Nanobody variants against a Bacteroidales DUF3791 domain-containing protein

A single phenylalanine, set in a helix beside a glutamate, is the only aromatic residue in this site on a DUF3791 domain-containing protein from Bacteroidales.

Target sequence: MNNETQFLIDSLVERLVVWTMEEFNLSLQEALSVVYNSQLYEKILDVETGLYYQSSRYNYNLLRREITLGKIA

Starting nanobody: QVQLQESGGGLVQPGGSLRLSCAASGGISSKIIMSWVRQAPGEGREWVSSISLSDGSTFYADSVKGRFTIARDNVKNTLYLLMDSLKSDDTAVYYCAKSVNSGGRVYPLHWGQGTQVTVSS

Computed backbone of the complex, before any changes:
């Protein structure tokens, strides 16, 4: 993974963490765990999905849907 | 800060029924998951059931499917767990929890003090 791609991913993750903390009233450590363990994050790392090029809002909408899903995989 | 208060536990014979209640104070967002988890003596916490408050979808552990029902009362902001056909294996402290999903797992973030359910003859 090149430096440009890593920078985009890091910037996206920072936004996801902040918004997750705010919307769900989580501590920083809780929000980091939620984001880094998410299925969305795995897809962001898969460059073939193109998600790291999508807006922070687009990715956060996907993450929010995952966070509110009530079933265990 | 959400405060959760479970009630309705007690002593019941095998095959009996109980209804647990969870009162939530401090406002509940329609964007969260509410869960029941339980902990038997000397064991870890076990997820029992969840309801997504955004769409009303319900989910159950295999060990309780067909016997337990999770429901909510929108007017009272109260969560229920209706337990039928109780077995000795269901003996535990039951907790109501505010939860989130990450990676296909439901994580309890805040829960109450619990209510004891004891199933014995």
């Amino acid at each position: 993974m090149n430096n440009e791609t890593q920078f985009l991913i890091d910037s996206l993750v920072e936004r996801l963490v902040v918004w997750t903390m705010e919307e769900f009233n989580l501590s920083l450590q809780e929000a980091l765990s939620v984001v880094y363990n998410s299925q969305l994050y795995e897809k962001i790392l898969d460059v073939e999905t193109g998600l790291y090029y999508q807006s922070s809002r687009y990715n956060y909408n996907l993450l929010r849907r995952e966070i509110t899903l009530g079933k265990i995989a | 800060q959400v405060q959760l208060q479970e009630s309705g536990g007690g002593l019941v014979q095998p095959g009996g029924s109980l209804r647990l209640s969870c009162a939530a104070s401090g406002g509940i967002s329609s964007k969260i998951i509410m869960s029941w988890v339980r902990q038997a003596p000397g064991e870890g916490r076990e997820w029992v059931s969840s309801i997504s408050l955004s769409d009303g979808s319900t989910f159950y552990a295999d060990s309780v499917k067909g016997r337990f029902t999770i429901a909510r009362d929108n007017v009272k902001n109260t969560l229920y767990l209706l337990m039928d056909s109780l077995k000795s294996d269901d003996t535990a402290v039951y907790y109501c929890a505010k939860s989130v999903n990450s990676g296909g797992r439901v994580y309890p973030l805040h829960w109450g003090q619990g209510t004891q359910v004891t199933v014995s003859s």

All structures and binding outcomes here are computed predictions, with no experiment behind them. Numbering is sequential along each chain and follows no antibody scheme. Each step edits the working design, the best nanobody up to that point.

1. Binder Ser102, in CDR3, touches target Val34 and hydrogen-bonds to the backbone there and at Ser38. Does Ser102Val leave predicted affinity unchanged? Prediction: No, affinity rises, and the edit is kept. Valine rests against target Val34, Asn37 and Ser38, suggesting that compact nonpolar bulk suits this spot. The pose also shifts: CDR1 reaches target Phe24 and Asn25, while binder Phe59 leaves target Gly70 and Lys71.

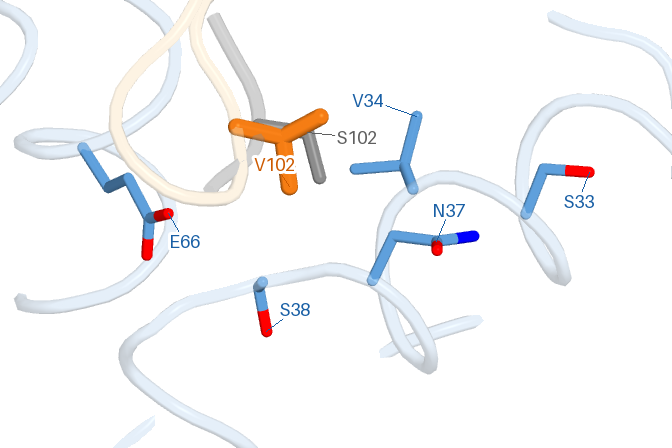
Ser102Val near target Val34, Asn37 and Ser38, with the old side chain gray, the new one orange and target residues blue. Only one of the repeated predictions is pictured each time, with dashes for its possible hydrogen bonds; the text follows the consensus of the predictions, so the two can differ.

2. Binder Asn101, in CDR3, hydrogen-bonds to target Ile67's backbone and lies against that residue and Gly70. Should Asn101Ala go into affinity maturation? Prediction: No; it seems to undermine binding severely. No reliable pose emerges. Alanine is probably too small to replace asparagine's side-chain contacts.

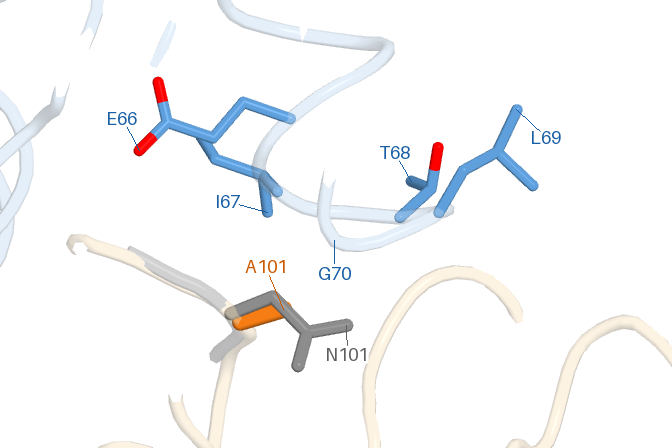
Asn101Ala near target Ile67 and Gly70.

3. Binder Lys98, in CDR3, forms a salt bridge with target Glu30. How does Lys98His compare with the working design? Prediction: It probably falls far short. The binder finds no convincing placement, perhaps because histidine, shorter and mostly uncharged, cannot maintain the bridge.

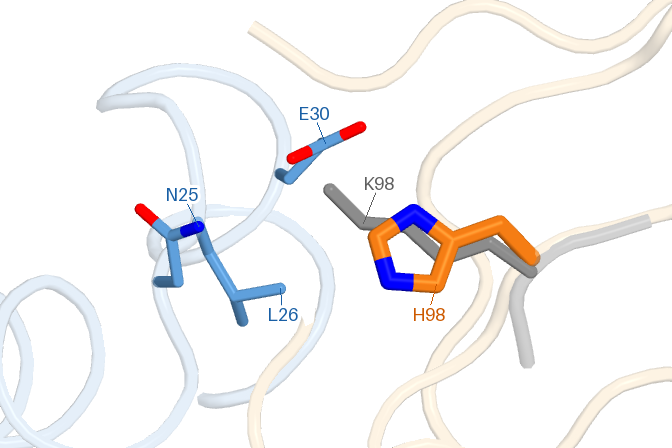
Lys98His, laid onto the earlier pose, near target Leu26 and Glu30.

4. In CDR3, Val102 contacts target Val34, Asn37 and Ser38, and binder Tyr107 also meets target Asn37. Does Val102Asn + Tyr107Thr preserve predicted affinity? Prediction: No, affinity drops sharply. The pose is uncertain. Both edits reduce nonpolar surface around target Asn37, and either could be responsible.

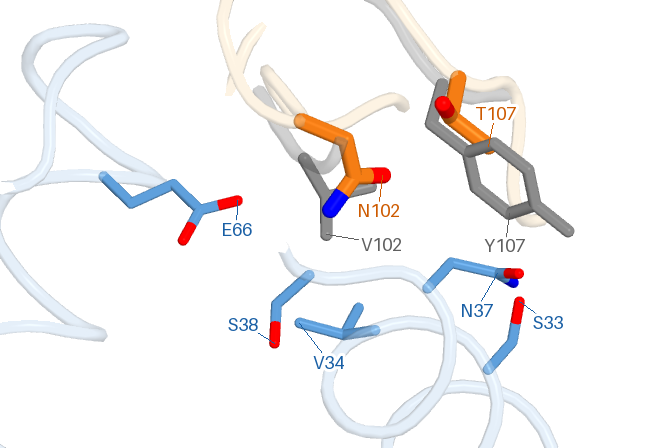
Val102Asn + Tyr107Thr near target Val34, Asn37 and Ser38.

5. Lys31, in CDR1, forms a salt bridge with target Glu23 and touches neighbouring Phe24, while binder Asn101 contacts target Ile67 and Gly70. Should Lys31Ser + Asn101Ile be carried forward? Prediction: No; binding appears much weaker. No dependable complex results. Serine cannot form the salt bridge and isoleucine's side chain cannot hydrogen-bond, but their effects are not separable here.

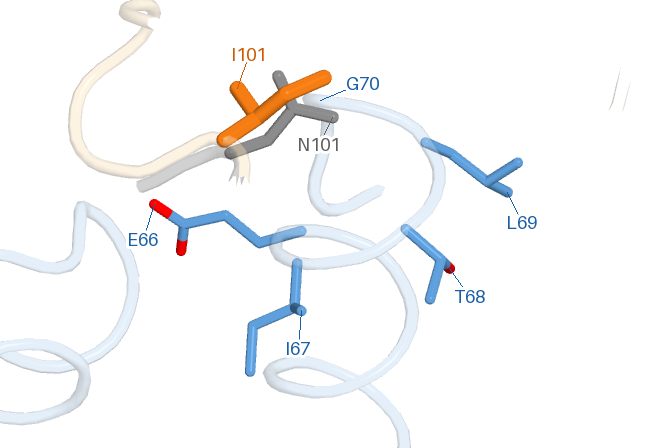
Asn101Ile near target Ile67 and Gly70.

6. Binder Asn101 holds target Ile67 through both backbone and side-chain hydrogen bonds. How does Asn101Gln fare against the working design? Prediction: It probably underperforms. Glutamine touches only target Gly70, and binder Val102 loses target Val34. The extra methylene likely puts the amide out of register.

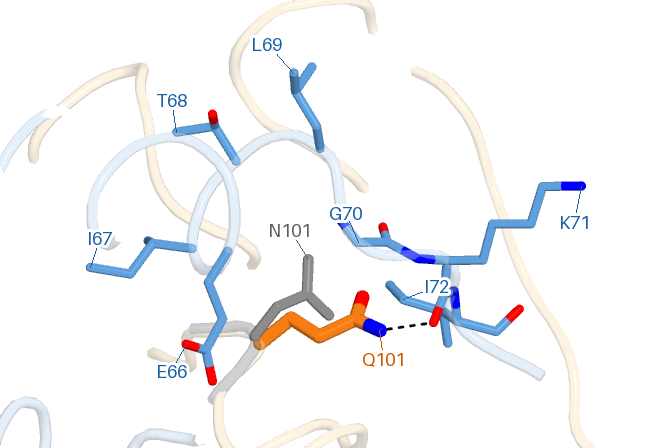
Asn101Gln near target Ile67, Gly70 and Ile72.

7. Binder Lys31 contacts target Glu23 and Phe24, and the backbone of CDR3's Gly103 hydrogen-bonds to target Asn37 and Glu66. Does Lys31Phe + Gly103His leave modelled affinity intact? Prediction: No, it falls steeply. There is no trustworthy pose. The lost charge, crowding where glycine sat, or both may be to blame.

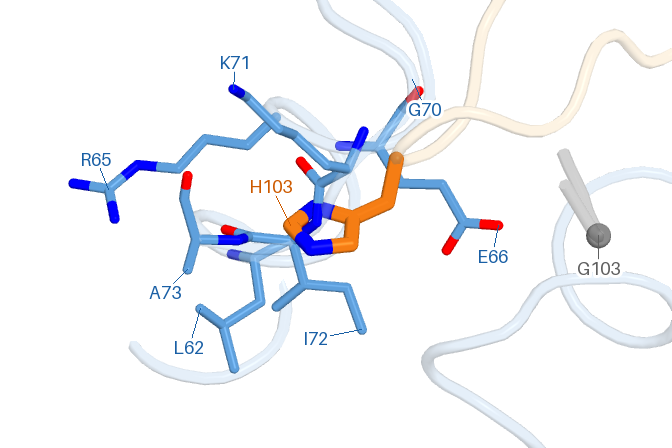
Gly103His, laid onto the earlier pose, near target Arg65 and Glu66.

8. Binder Lys31 pairs with target Glu23, and binder Val102 nestles against target Val34, Asn37 and Ser38. Does Lys31Phe + Val102Trp belong in affinity maturation? Prediction: No; it seems to damage binding badly. The binder cannot be placed reliably. Tryptophan may be too bulky, though losing the salt bridge could also matter.

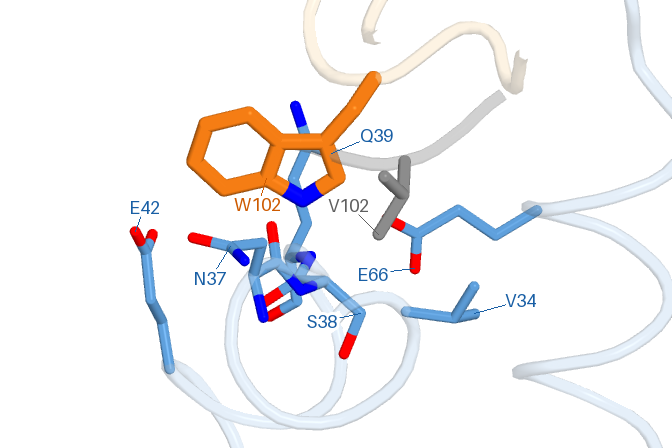
Val102Trp near target Val34, Asn37 and Ser38.

9. Ile32, in CDR1, leans on target Phe24. How does Ile32Asn measure up to the working design? Prediction: It probably does far worse. No clear pose emerges. A polar amide is presumably a poor substitute for hydrocarbon against the aromatic ring.

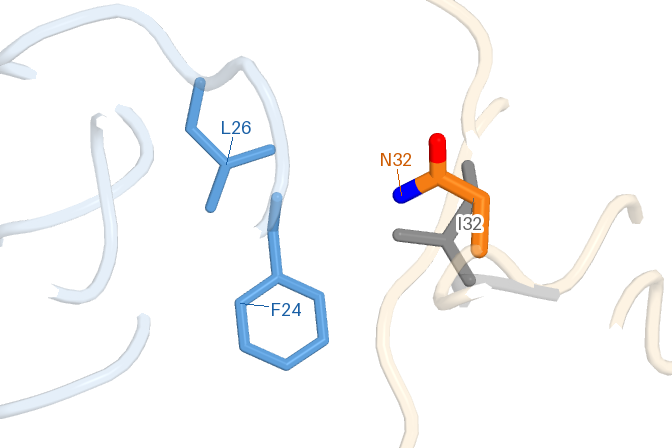
Ile32Asn, laid onto the earlier pose, near target Phe24 and Leu26.

10. Binder Lys31 touches target Phe24 as well as bridging to Glu23. Does Lys31Thr maintain predicted affinity? Prediction: No, affinity drops. Threonine keeps the Phe24 contact without the bridge, suggesting that charge matters. CDR1 loses other contacts too, and binder Lys98's bridge to target Glu30 gives way to a hydrogen bond from binder His110.

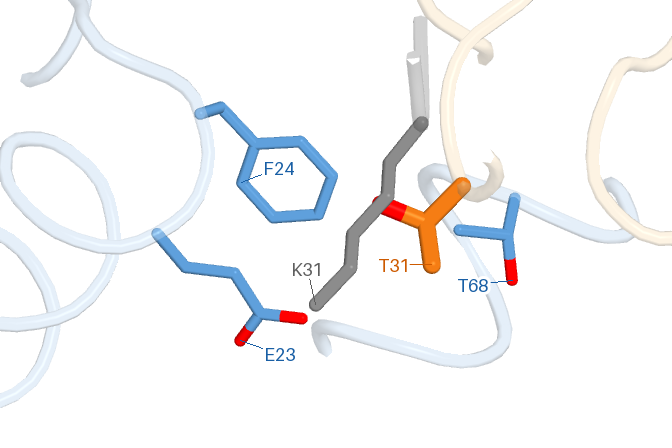
Lys31Thr near target Glu23 and Phe24.

11. Tyr107, in CDR3, rests on target Asn37. Should Tyr107Leu go into affinity maturation? Prediction: Yes; it seems to boost binding greatly and joins the working design. Leucine still meets target Asn37. Binder Ile33 and Phe59 gain target Ile72, and framework Trp47 reaches target Ala73, while binder Asn101 loses contacts at target Ile67 and Gly70. The smaller side chain may let the nanobody settle more snugly.

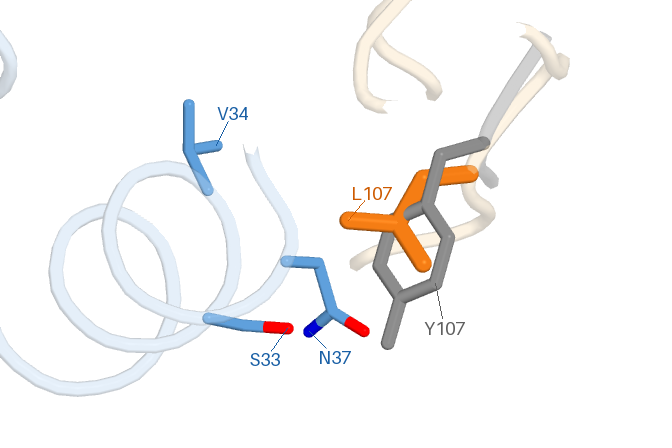
Tyr107Leu near target Ser33, Val34 and Asn37.

12. Binder Val102 now contacts target Asn37, Ser38 and Ile67, and CDR3's Gly104 just grazes target Gln39. How does Val102Thr + Gly104Tyr compare with the working design? Prediction: It probably underperforms by a wide margin. Threonine hydrogen-bonds to target Glu66 and tyrosine lies against target Gln39. These new contacts do not explain the decline.

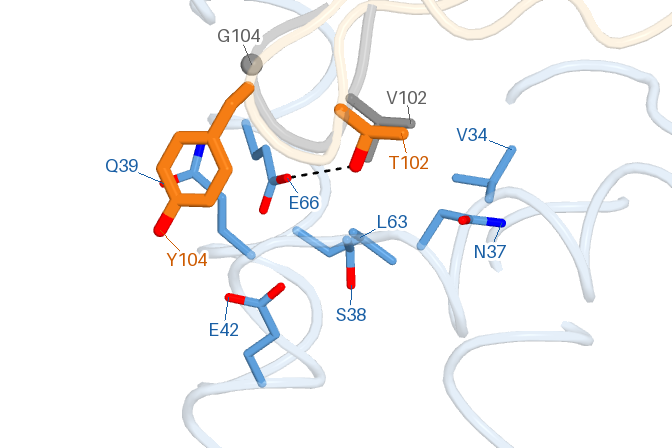
Val102Thr + Gly104Tyr near target Asn37, Gln39 and Glu66.

13. Ile33, in CDR1, touches target Ile72. Does Ile33Asp leave predicted affinity intact? Prediction: Yes, it is about the same, so the working design stays as it is. Aspartate forms a salt bridge with target Lys71, but binder Phe59 and Val100 lose target Ile72 and Val34, respectively. Gains and losses may cancel.

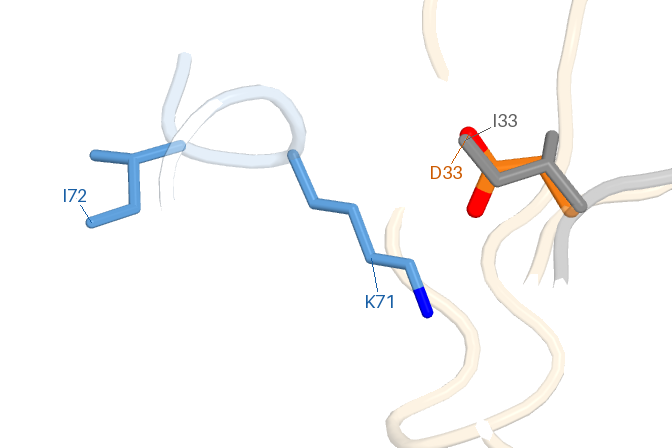
Ile33Asp near target Lys71 and Ile72.

14. Leu53, in CDR2, has no lasting target contact, while binder Asn101 now hydrogen-bonds to the target backbone at Gly70 and Lys71 and touches Ile72. Should Leu53Ala + Asn101Ile be taken forward? Prediction: No; binding looks far weaker. Alanine makes no steady contact, and isoleucine lies along target Gly70, Lys71 and Ile72. Binder Ile33, Trp47 and Val100 lose contacts as Val106 and Leu107 gain them. Lost hydrogen bonds or weakened support for CDR2 could contribute.

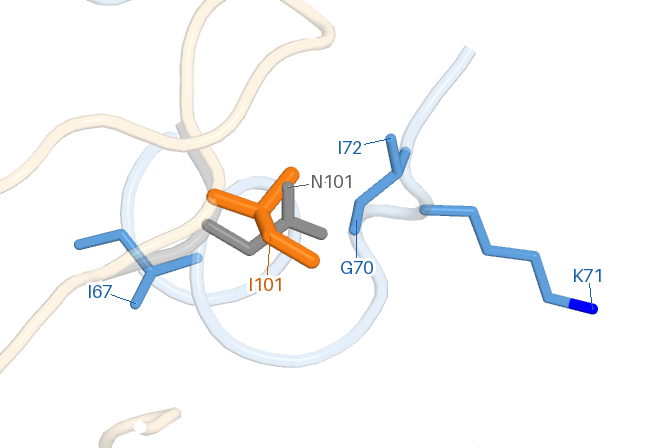
Asn101Ile near target Gly70, Lys71 and Ile72.

15. Ser52, in CDR2, currently has no stable target partner, and binder Asn101 engages target Gly70, Lys71 and Ile72. How does Ser52Arg + Asn101Ile fare against the working design? Prediction: It probably outperforms it, and both edits are kept. Arginine hydrogen-bonds to the target backbone at Thr68 and Gly70, isoleucine covers asparagine's three partners, and binder Gly104 gains a backbone hydrogen bond with target Ala73. Arginine may replace the polar contacts that isoleucine gives up, although neither edit is tested alone.

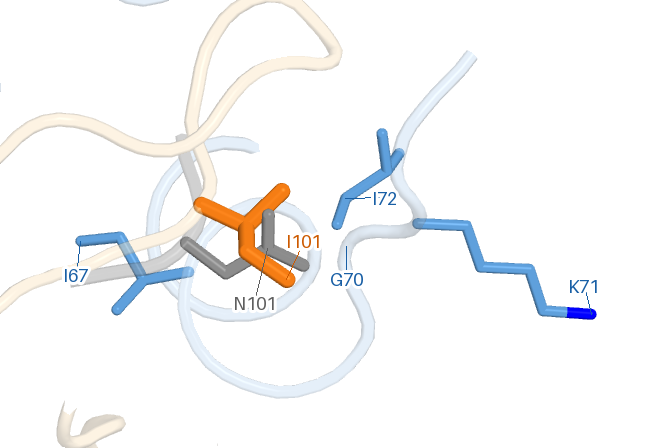
Asn101Ile beside target Ile67, Gly70, Lys71 and Ile72.

16. Ile28, in CDR1, makes no consistent target contact, while binder Val102 sits against target Asn37, Ser38 and Glu66. Does Ile28Thr + Val102Ala preserve expected affinity? Prediction: No, it drops substantially. Threonine finds no steady partner, alanine retains only target Asn37, and binder Gly104 loses its bond to target Ala73. Alanine probably underfills the space, though the CDR1 edit may contribute.

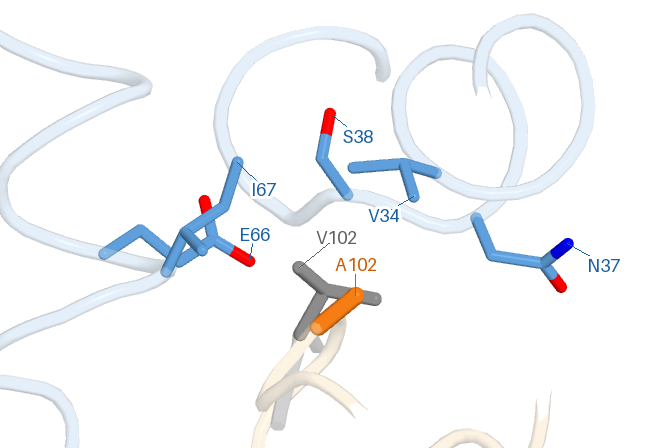
Val102Ala near target Asn37, Ser38 and Glu66.

17. Binder Lys98 bridges to target Glu30, and binder Ile101 lines target Gly70, Lys71 and Ile72. Should Lys98Asp + Ile101His enter affinity maturation? Prediction: No; it seems to weaken binding drastically. No credible pose remains. Aspartate likely repels the glutamate, and histidine may fit the target loop poorly.

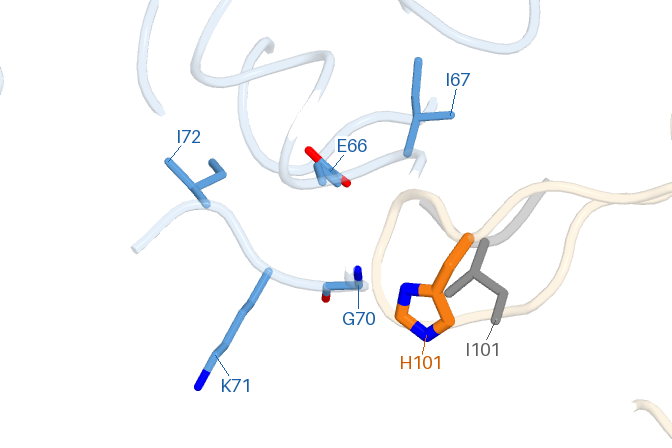
Ile101His near target Gly70, Lys71 and Ile72.

The best design comes from step 15. It carries Ser52Arg + Asn101Ile + Val at 102 (Ser102Val) + Tyr107Leu and is predicted to bind far better than the start, with a confidently modelled interface.

Final nanobody: QVQLQESGGGLVQPGGSLRLSCAASGGISSKIIMSWVRQAPGEGREWVSSIRLSDGSTFYADSVKGRFTIARDNVKNTLYLLMDSLKSDDTAVYYCAKSVIVGGRVLPLHWGQGTQVTVSS

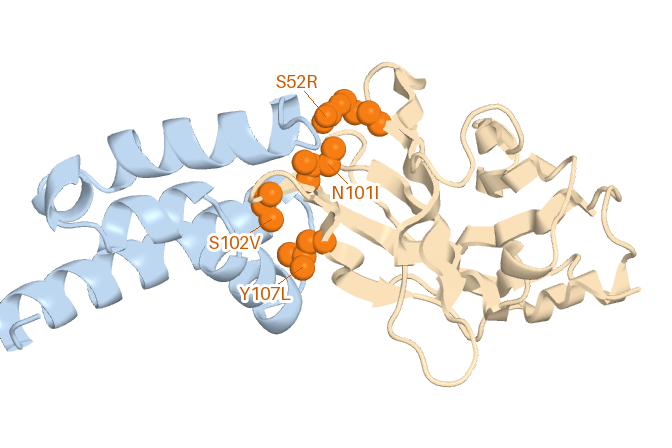
The final complex, with the target pale blue, the binder pale orange and side chains that differ from the start as orange spheres.

The predictions favor an interface carried by medium-sized aliphatic side chains in CDR3. Binder Val102 and Leu107, each supported by a single edit, meet the target around Asn37, while binder Val100 and Leu109 cover target Val34 and its surroundings. Binder Ile101 follows the target loop from Gly70 to Ile72, but is favored only alongside binder Arg52, which hydrogen-bonds to the nearby target backbone.

Around this core, the predictions favor lysines at binder positions 31 and 98, facing target Glu23 and Glu30, and a nonpolar residue at binder position 32 against target Phe24. Binder position 33 accepts isoleucine or aspartate. They argue against removing either positive charge, making position 32 polar, or putting alanine or glutamine at 101. They also discourage replacing binder Val102 or enlarging binder Gly103 and Gly104, though that evidence comes mostly from paired edits.